Recognition of a UPF0102 protein by a nanobody

The target was the UPF0102 protein G0Q06_04285 from Oceanipulchritudo coccoides: MGVPEFRQSGGLSAFFTESGWGLMENDRQATGEWGERVAERYLRKREGMRFLERRWIHEHGELDLVMRRETVMVFVEVRVRTGEANALAAYQSIGRHKWRVLRRTALAYLRQCRWRPEAVRFDVVGIRRTGAGKFQDLTHWENVGTFGPRFRF

The starting binder was a nanobody of 124 residues: QVQLQESGGGLVQAGGSLRLSCTVSGRIDSDSDIGWFRQAAGKGREFVAAMDLAEDLTYHTDSVKGRFTISKDSAKNTMYLQMNSLKPEDTAVYYCAHMRGGDGRLEESNVDNWGQGTQVTVSS

Computed backbone of the complex, before any changes:
Amino acid sequence: MGVPEFRQSGGLSAFFTESGWGLMENDRQATGEWGERVAERYLRKREGMRFLERRWIHEHGELDLVMRRETVMVFVEVRVRTGEANALAAYQSIGRHKWRVLRRTALAYLRQCRWRPEAVRFDVVGIRRTGAGKFQDLTHWENVGTFGPRFRF
Amino acid sequence: QVQLQESGGGLVQAGGSLRLSCTVSGRIDSDSDIGWFRQAAGKGREFVAAMDLAEDLTYHTDSVKGRFTISKDSAKNTMYLQMNSLKPEDTAVYYCAHMRGGDGRLEESNVDNWGQGTQVTVSS
């Protein structure tokens, strides 16, 4: 059992970061939407990815973000946490069942997508915020190995 | 039209600190980024740090992470770059930069407006 290789990108700072959102701490739907916007903007601006899809639902699974980097399709699971939890906690909170559902849902997306990427991968973006809802930091785990090196589609 | 005015550059010894300011005037779209690039002698301009105004996110290049902090004072329409633990390799002209959203990358070719630049020199 290993933690996939990850890269902490963006050099993000919580000093004087102020949300333009105006969120209440307890608005869970707005928190999820905020987290997806933050992740998408980070991936676009710092990782050079292009947006393809958000909140794609198939049966009982949901893909938070689908992004493209050159010829690679990147499925992104976004996790937002409040308070003192370290970055690794966001990644570790995704259990085996959730990964199974995500993998099946991603395969369904691929079957319906007309674009044929050369590779696919899962990334995780963990976002921390203060109790007041202000952005603190972001950690990006690339290619968490959900499909394995021999996967074909 | 957007105008950017930098101040706060100067000469400082290695290990020292400086705070750069950039006062922004003119119309700023809600998806704009405002930040800092620097140009060392004989090199191109490289990204240093920026703030995503729509979501109040901050970005830093790896070489300044943990040493430089970008912030803003909305009442004064001013962005700050607090530079701590300065090194001789931080010597450069620092430019305030405005970037419209849309293409997603924080790089020189996507800058829509530049300030005039302020020299930072870090001596050994």

Residues are numbered sequentially along each chain, not by an antibody scheme. The structures and binding changes reflect computed predictions of each variant's interface, not measurements.

The site centered on a helical stretch of the target, where basic Arg37, Arg41, Arg44, Lys45 and Arg46 lay among Trp34, Val38 and Tyr42, with Phe135 on a nearby loop. The binder met the positive charge with carboxylates: its Asp33 paired with target Lys45, its Asp52 with Arg41 and Lys45, and its Glu55 with Arg37. Of its three binding loops, CDR2 also supplied nonpolar contacts through Leu57 and Tyr59, while in CDR3 the backbone of Leu106 hydrogen-bonded to that of target Lys45. Each trial made substitutions in the best binder so far, called the parent, and was compared with it.

Trial 1 made Thr58Leu, at a CDR2 residue with no steady target contact. The predicted change in binding was a decrease, and the variant could not be placed reliably on the target. The contacts did not explain this, though threonine may have supported the local backbone conformation.

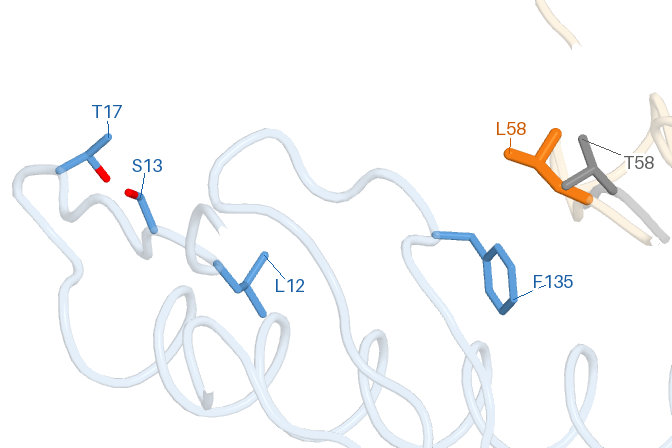
Thr58Leu is shown with the old side chain in gray, the new one in orange, and target Leu12, Ser13, Thr17 and Phe135 in blue. Each close-up shows one of several predicted models, with close polar atoms joined by dashes; the text counts only contacts that most of the models share.

Trial 2 made Asp33Tyr + Gly102Leu. Asp33, in CDR1, had rested against target Lys45 and formed a salt bridge with it, while Gly102, in CDR3, had grazed target Arg44. The prediction for the pair was much worse binding, and no dependable complex emerged. Loss of the salt bridge was a plausible cause, but the two effects could not be separated.

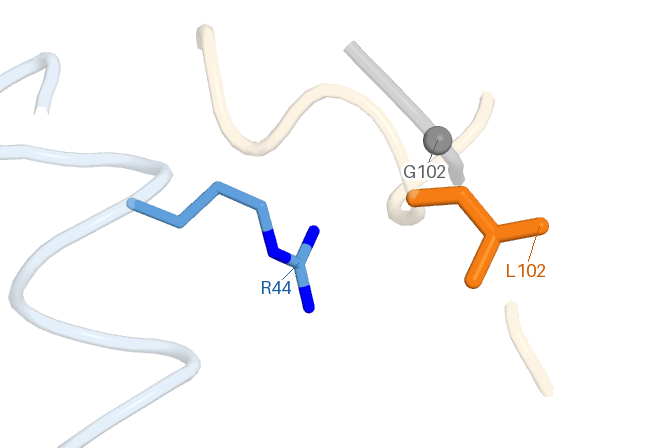
Gly102Leu is shown near target Arg44, with the variant laid onto the parent's pose.

Trial 3 made Asp33Phe, changing only that partner of target Lys45. The complex was predicted to be looser than the parent's, and its geometry was uncertain. An aromatic ring can lie along a lysine but cannot balance its charge, which suggested that the carboxylate mattered here.

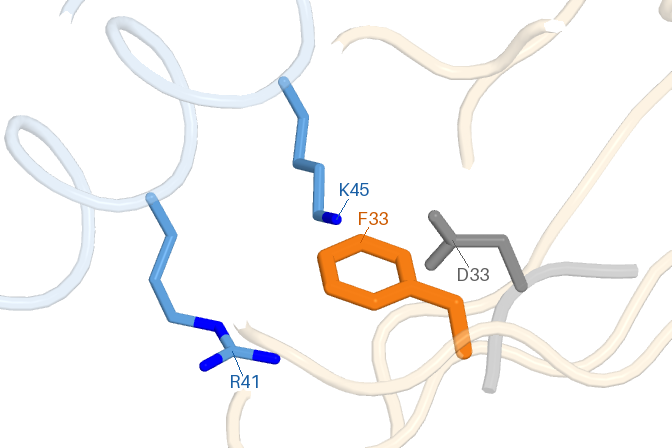
Asp33Phe is shown with target Arg41 and Lys45.

Trial 4 made Gly104Tyr, where the CDR3 glycine had lightly touched target Arg44 and Lys45. In predicted binding, the variant was severely impaired, and it had no well-defined position. The large ring may have crowded the loop or restricted a bend that glycine allowed.

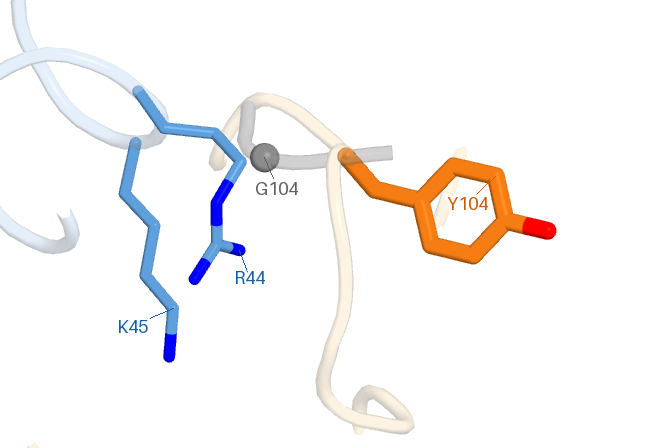
Gly104Tyr is shown near target Arg44 and Lys45, with the variant laid onto the parent's pose.

Trial 5 made Thr58Gly + Arg105Leu. Thr58 had no lasting partner, and Arg105, in CDR3, had leaned on target Gly48. With these substitutions, modelled binding appeared greatly diminished. The complex was too uncertain to show why, although added flexibility in CDR2 or the loss of a long polar side chain could have contributed.

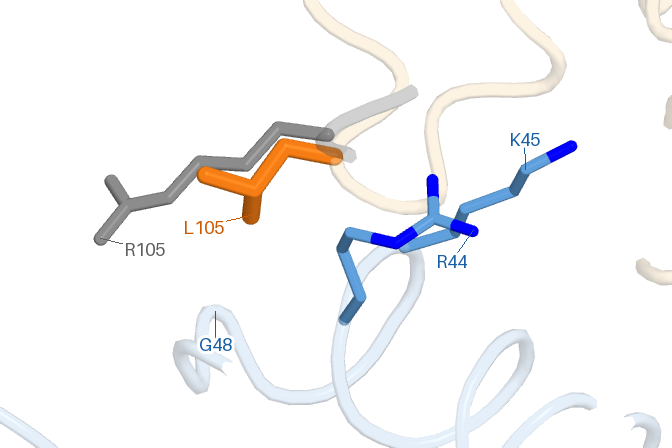
Arg105Leu is shown on the parent's pose with target Arg44, Lys45 and Gly48.

Trial 6 made Asp31Leu, at a CDR1 residue in only marginal contact with target Arg41 and Lys45. The computed effect on binding was a large decrease, and the binder's placement became unreliable. Because charges attract beyond touching distance, the aspartate may have helped more than its contacts implied.

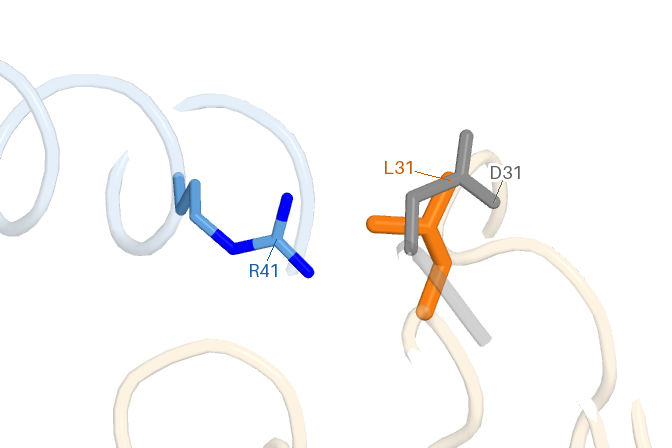
Asp31Leu is shown beside target Arg41.

Trial 7 made Glu55Tyr + Asp103Asn. Glu55 had formed a salt bridge with target Arg37, and Asp103, in CDR3, had brushed target Arg44. The prediction was better binding, and the variant replaced the starting design as parent. In a shifted pose, Tyr55 lay against target Trp34, Arg37, Val38 and Arg41, and Asn103 made a backbone hydrogen bond with target Arg44. Binder Asp31 and His60 gained backbone hydrogen bonds with target Arg41 and Arg46, respectively, and binder Leu57 reached target Tyr42. The ring probably suited the nonpolar surface formed by tryptophan, valine and the arginine stems, though neither substitution was tested alone.

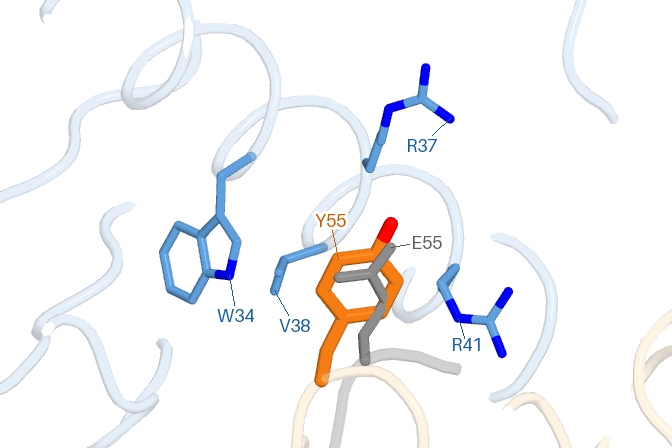
Glu55Tyr is shown with target Trp34, Arg37, Val38 and Arg41.

Trial 8 made Tyr55Ile + Asp56Lys + Tyr59Val + Gly104Asp. Tyr55 had covered the target's Trp34 patch, and Tyr59 its Tyr42, Lys45 and Arg46. Asp56 had skimmed target Lys134 and Phe135, and Gly104 target Arg44 and Lys45. The complex was expected to be far looser than the parent's, and no trustworthy arrangement was found. Short branched side chains probably could not fill the space left by the rings, and lysine brought positive charge toward a basic surface.

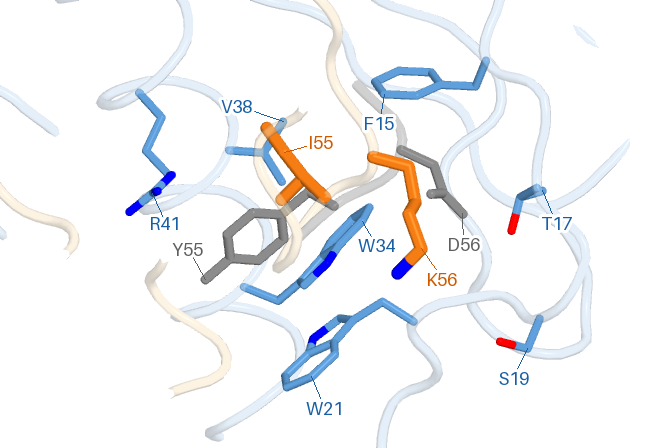
Tyr55Ile + Asp56Lys is shown with target residues including Phe15, Trp21, Trp34, Val38 and Arg41.

Trial 9 made Leu53Pro + Asp56Gly + Tyr59Trp + Leu106Ile. Leu53 had no steady contact and Asp56 only faint ones, whereas Tyr59 had spanned target Tyr42, Lys45 and Arg46, and Leu106 had held target Lys45. Binding was predicted to be impaired. As the binder moved, Pro53 met target Trp21, Ile106 kept leucine's contacts, and Asp31 gained a salt bridge with target Arg41. However, Trp59 did not engage target Tyr42, and binder His60 lost its hydrogen bond. These losses may have outweighed the gains.

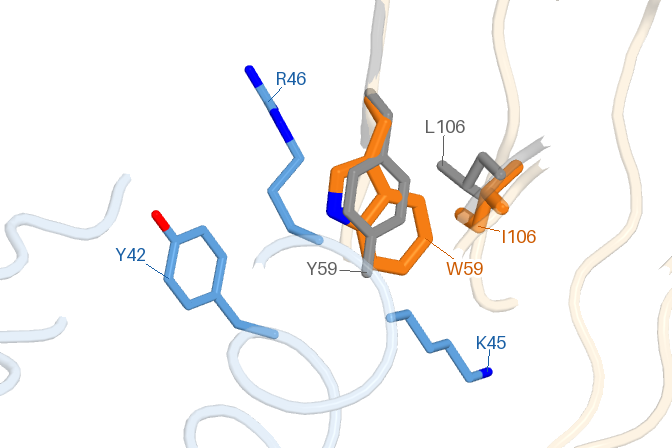
Tyr59Trp + Leu106Ile is shown with target Tyr42, Lys45 and Arg46, the parent laid onto the new pose.

Trial 10 made Tyr55Glu + Asp56Ser + Gly102Glu + Asn103Asp. Tyr55 had occupied the target's Trp34 patch and Asn103 had bonded to its Arg44, while Asp56 and Gly102 were peripheral. In their presence, computed binding appeared sharply diminished, with no settled pose. The set reversed both substitutions of trial 7, and extra negative charge apparently did not compensate, even against so basic a site.

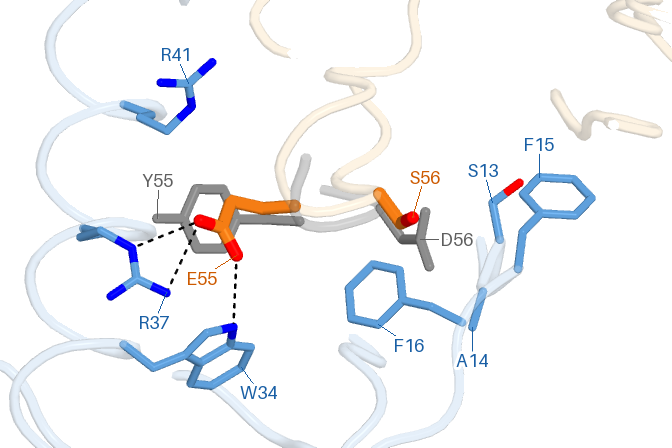
Tyr55Glu + Asp56Ser is shown with target residues including Phe15, Trp34, Arg37 and Arg41.

Trial 11 made Leu57Asp + Asn103Gln. Leu57 had nestled among target Val38, Arg41, Tyr42 and Phe135, and Asn103 had bonded to target Arg44. The predicted change in binding was a steep decrease, and new contacts could not be assigned. Putting a carboxylate in largely nonpolar surroundings was a likely cost, though the longer amide may have shared the blame.

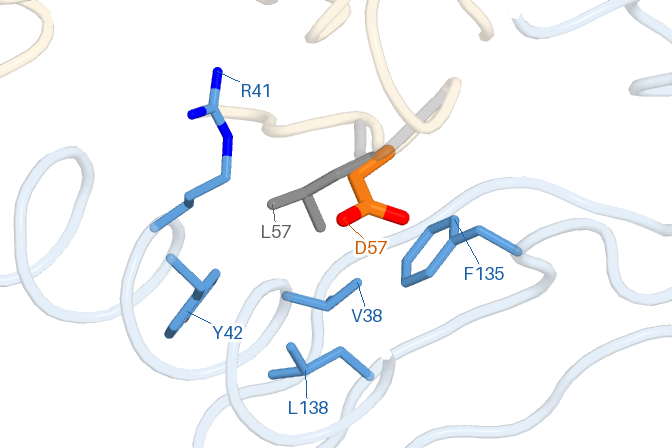
Leu57Asp is shown on the parent's pose with target Val38, Arg41, Tyr42, Phe135 and Leu138.

Trial 12 made Tyr55Asp + Tyr59Phe + Arg105Lys + Leu106Tyr. Both tyrosines had lain along the target helix, and Leu106 against its Lys45. Arg105 had hydrogen-bonded to the backbone of target Glu47, close to the like charges of target Arg46 and Arg69. The computed verdict was worse binding. In an altered pose, Asp55 formed salt bridges with target Arg37 and Arg41, Phe59 kept target Tyr42 and Arg46 but not Lys45, and Lys105 and Tyr106 both touched target Arg46. Binder Asp31 lost its hydrogen bond, and Leu57 left target Tyr42. Ion pairs at position 55 seemed a poor exchange for aromatic packing, although the other substitutions clouded the comparison.

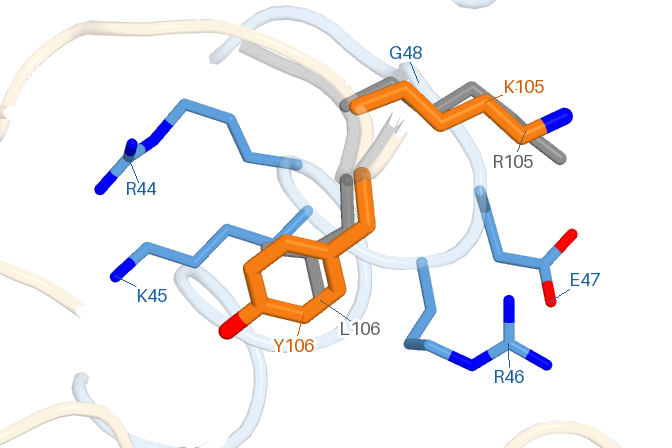
Arg105Lys + Leu106Tyr is shown with target Arg44 through Gly48, the parent laid onto the new pose.

Trial 13 made Gly104His, at the glycine bordering target Arg44 and Lys45. The modelled complex was likely looser than the parent's. His104 only grazed target Lys45, while the binder shifted and lost the backbone hydrogen bonds of its Asp31 and His60. In this setting, histidine seemed to disturb contacts elsewhere while adding little itself.

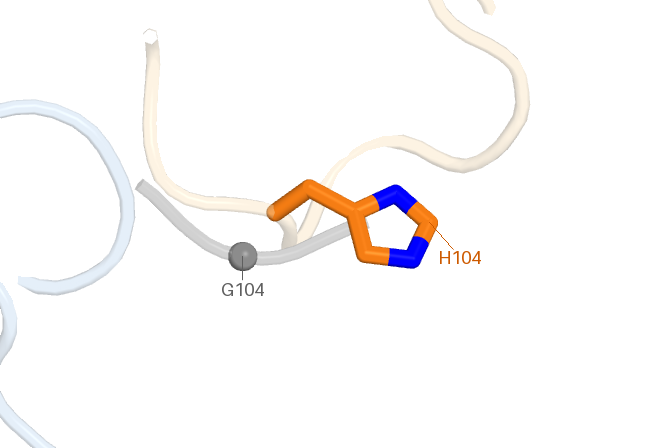
Gly104His is shown with the parent laid onto the new pose and no target residue near enough to draw.

Trial 14 made Leu57Ile, at the residue lying among target Val38, Arg41, Tyr42 and Phe135. Predicted binding was greatly improved, and the variant became the parent. The pose adjusted, with Ile57 touching the same target residues except Tyr42, so the contacts did not explain the gain. Branching closer to the backbone may have steadied CDR2 or fitted the surface more closely.

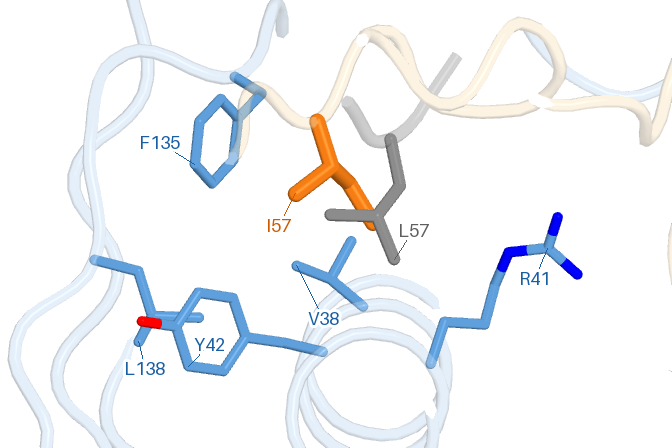
Leu57Ile is shown with target Val38, Arg41, Tyr42, Phe135 and Leu138.

Trial 15 made Asp52Ser + Ala54Met + Tyr55Phe + Arg105Tyr. Asp52 had bridged target Arg41 and Lys45, Ala54 had just reached target Arg41, Tyr55 had covered the target's Trp34 patch, and Arg105 had bonded to its Glu47 backbone. With this set, predicted binding appeared much diminished, and the complex was poorly defined. Removal of the central salt bridges was a plausible cause, though it was not isolated.

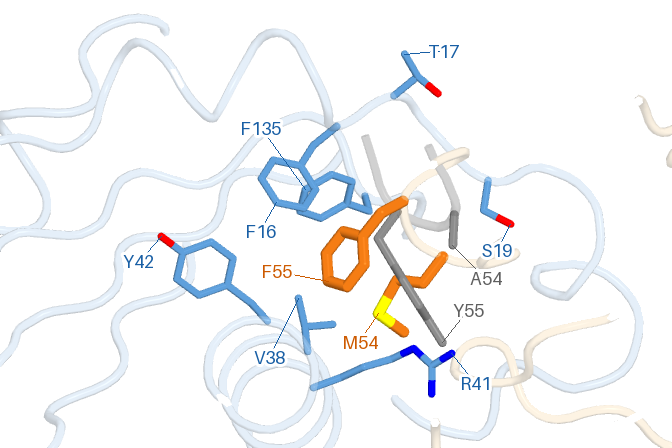
Ala54Met + Tyr55Phe is shown with target residues including Phe16, Val38, Arg41, Tyr42 and Phe135.

Trial 16 made Met99Arg + Gly104His in CDR3. Met99 had no persistent contact, and Gly104 had skirted target Arg44 and Lys45. The expected change in binding was a large decrease. Arg99 found no steady partner, and His104 hardly reached target Lys45. The binder moved, gaining contacts with target Arg41 and Arg44, but its Asp33 lost packing against target Lys45, and its Tyr59 against Tyr42 and Lys45. The weaker hold on that part of the helix probably outweighed the additions.

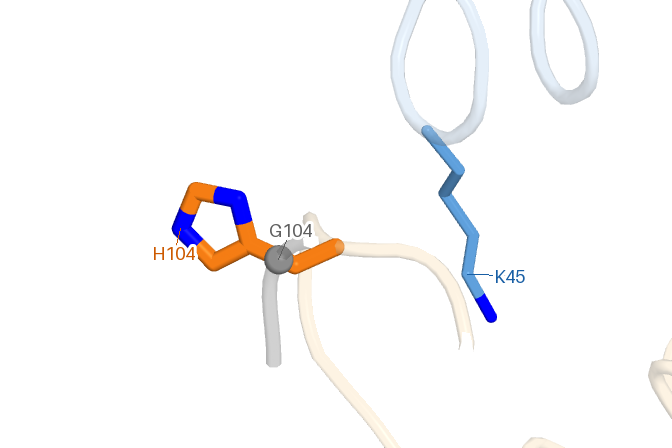
Gly104His is shown with target Lys45, the parent laid onto the new pose.

Trial 17 made Asp52Glu + Leu53Phe. Asp52 had paired with target Arg41 and Lys45, and Leu53, in this parent, had rested on target Phe15. The prediction was far worse binding, with no credible placement. Since charge was conserved, the longer reach of glutamate, the bulk of phenylalanine, or both probably spoiled the fit.

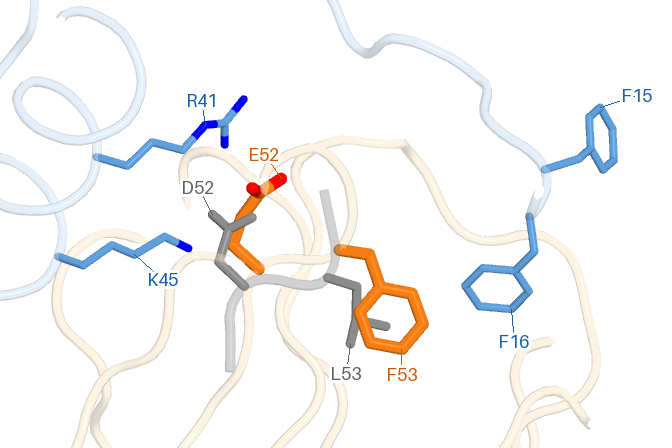
Asp52Glu + Leu53Phe is shown with target Phe15, Phe16, Arg41 and Lys45.

Trial 18 made Asp56Gly + Tyr59Phe + Met99Arg + Gly104His. Tyr59 had lain against target Tyr42, Lys45 and Arg46. Asp56 had brushed target Phe135, Gly104 had bordered target Arg44 and Lys45, and Met99 had no steady partner. The complex was predicted to be tighter than the parent's, and all four substitutions were kept. The pose shifted, yet Gly56, Phe59 and His104 retained their predecessors' contacts, and Arg99 sat near the like charge of target Lys45, none of which explained the gain. Because Met99Arg + Gly104His had fared badly in the same parent, Asp56Gly, Tyr59Phe or both made the difference, perhaps by letting CDR2 settle differently.

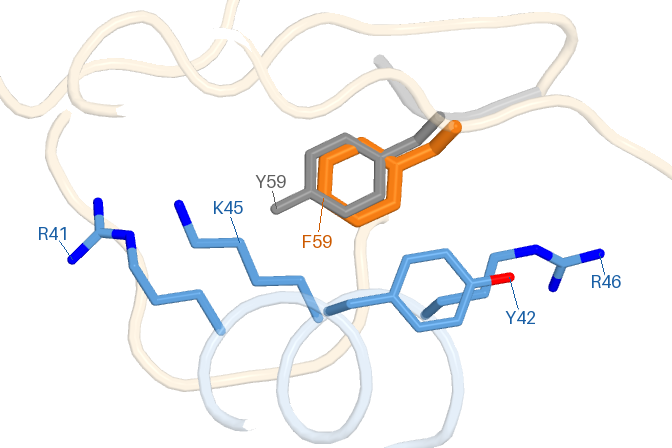
Tyr59Phe is shown with target Arg41, Tyr42, Lys45 and Arg46.

This variant was the best overall, with a confidently modelled interface and far better predicted binding than the start. It carried Glu55Tyr + Asp56Gly + Leu57Ile + Tyr59Phe + Met99Arg + Asp103Asn + Gly104His, giving the sequence: QVQLQESGGGLVQAGGSLRLSCTVSGRIDSDSDIGWFRQAAGKGREFVAAMDLAYGITFHTDSVKGRFTISKDSAKNTMYLQMNSLKPEDTAVYYCAHRRGGNHRLEESNVDNWGQGTQVTVSS

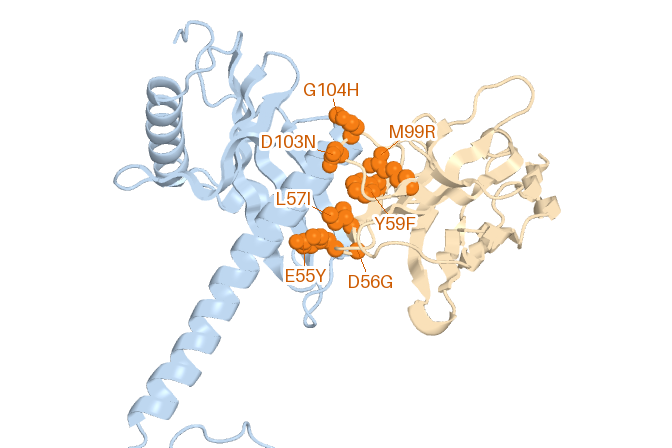
The whole final complex is shown with the target in pale blue, the binder in pale orange, and side chains that differ from the start as orange spheres.

Against this target, the predictions favored well-placed carboxylates beside a nonpolar CDR2 surface. In the final binder, Asp31, Asp33 and Asp52 formed the salt bridges around target Arg41 and Lys45, and framework Asp62 paired with target Arg46. The preferred packing came from tyrosine at binder position 55, against target Trp34 and Val38; isoleucine at 57, against target Val38 and Phe135; and phenylalanine or tyrosine at 59, against target Tyr42. Of these, only the isoleucine had its benefit shown in isolation. Hydrogen bonds involving the backbone tied binder His60, Arg105 and Leu106 to target Arg46, Glu47 and Lys45, respectively.

The predictions disfavored hydrophobic replacements for binder Asp31 or Asp33, and every variant that altered Asp52, Thr58 or Arg105, although most of those carried other substitutions too. They also went against variants that put acids in place of the packing residues at 55 or 57, despite the target's positive charge. Larger residues at binder position 104 were best avoided on their own, since histidine there was favored only in a combination that also changed CDR2.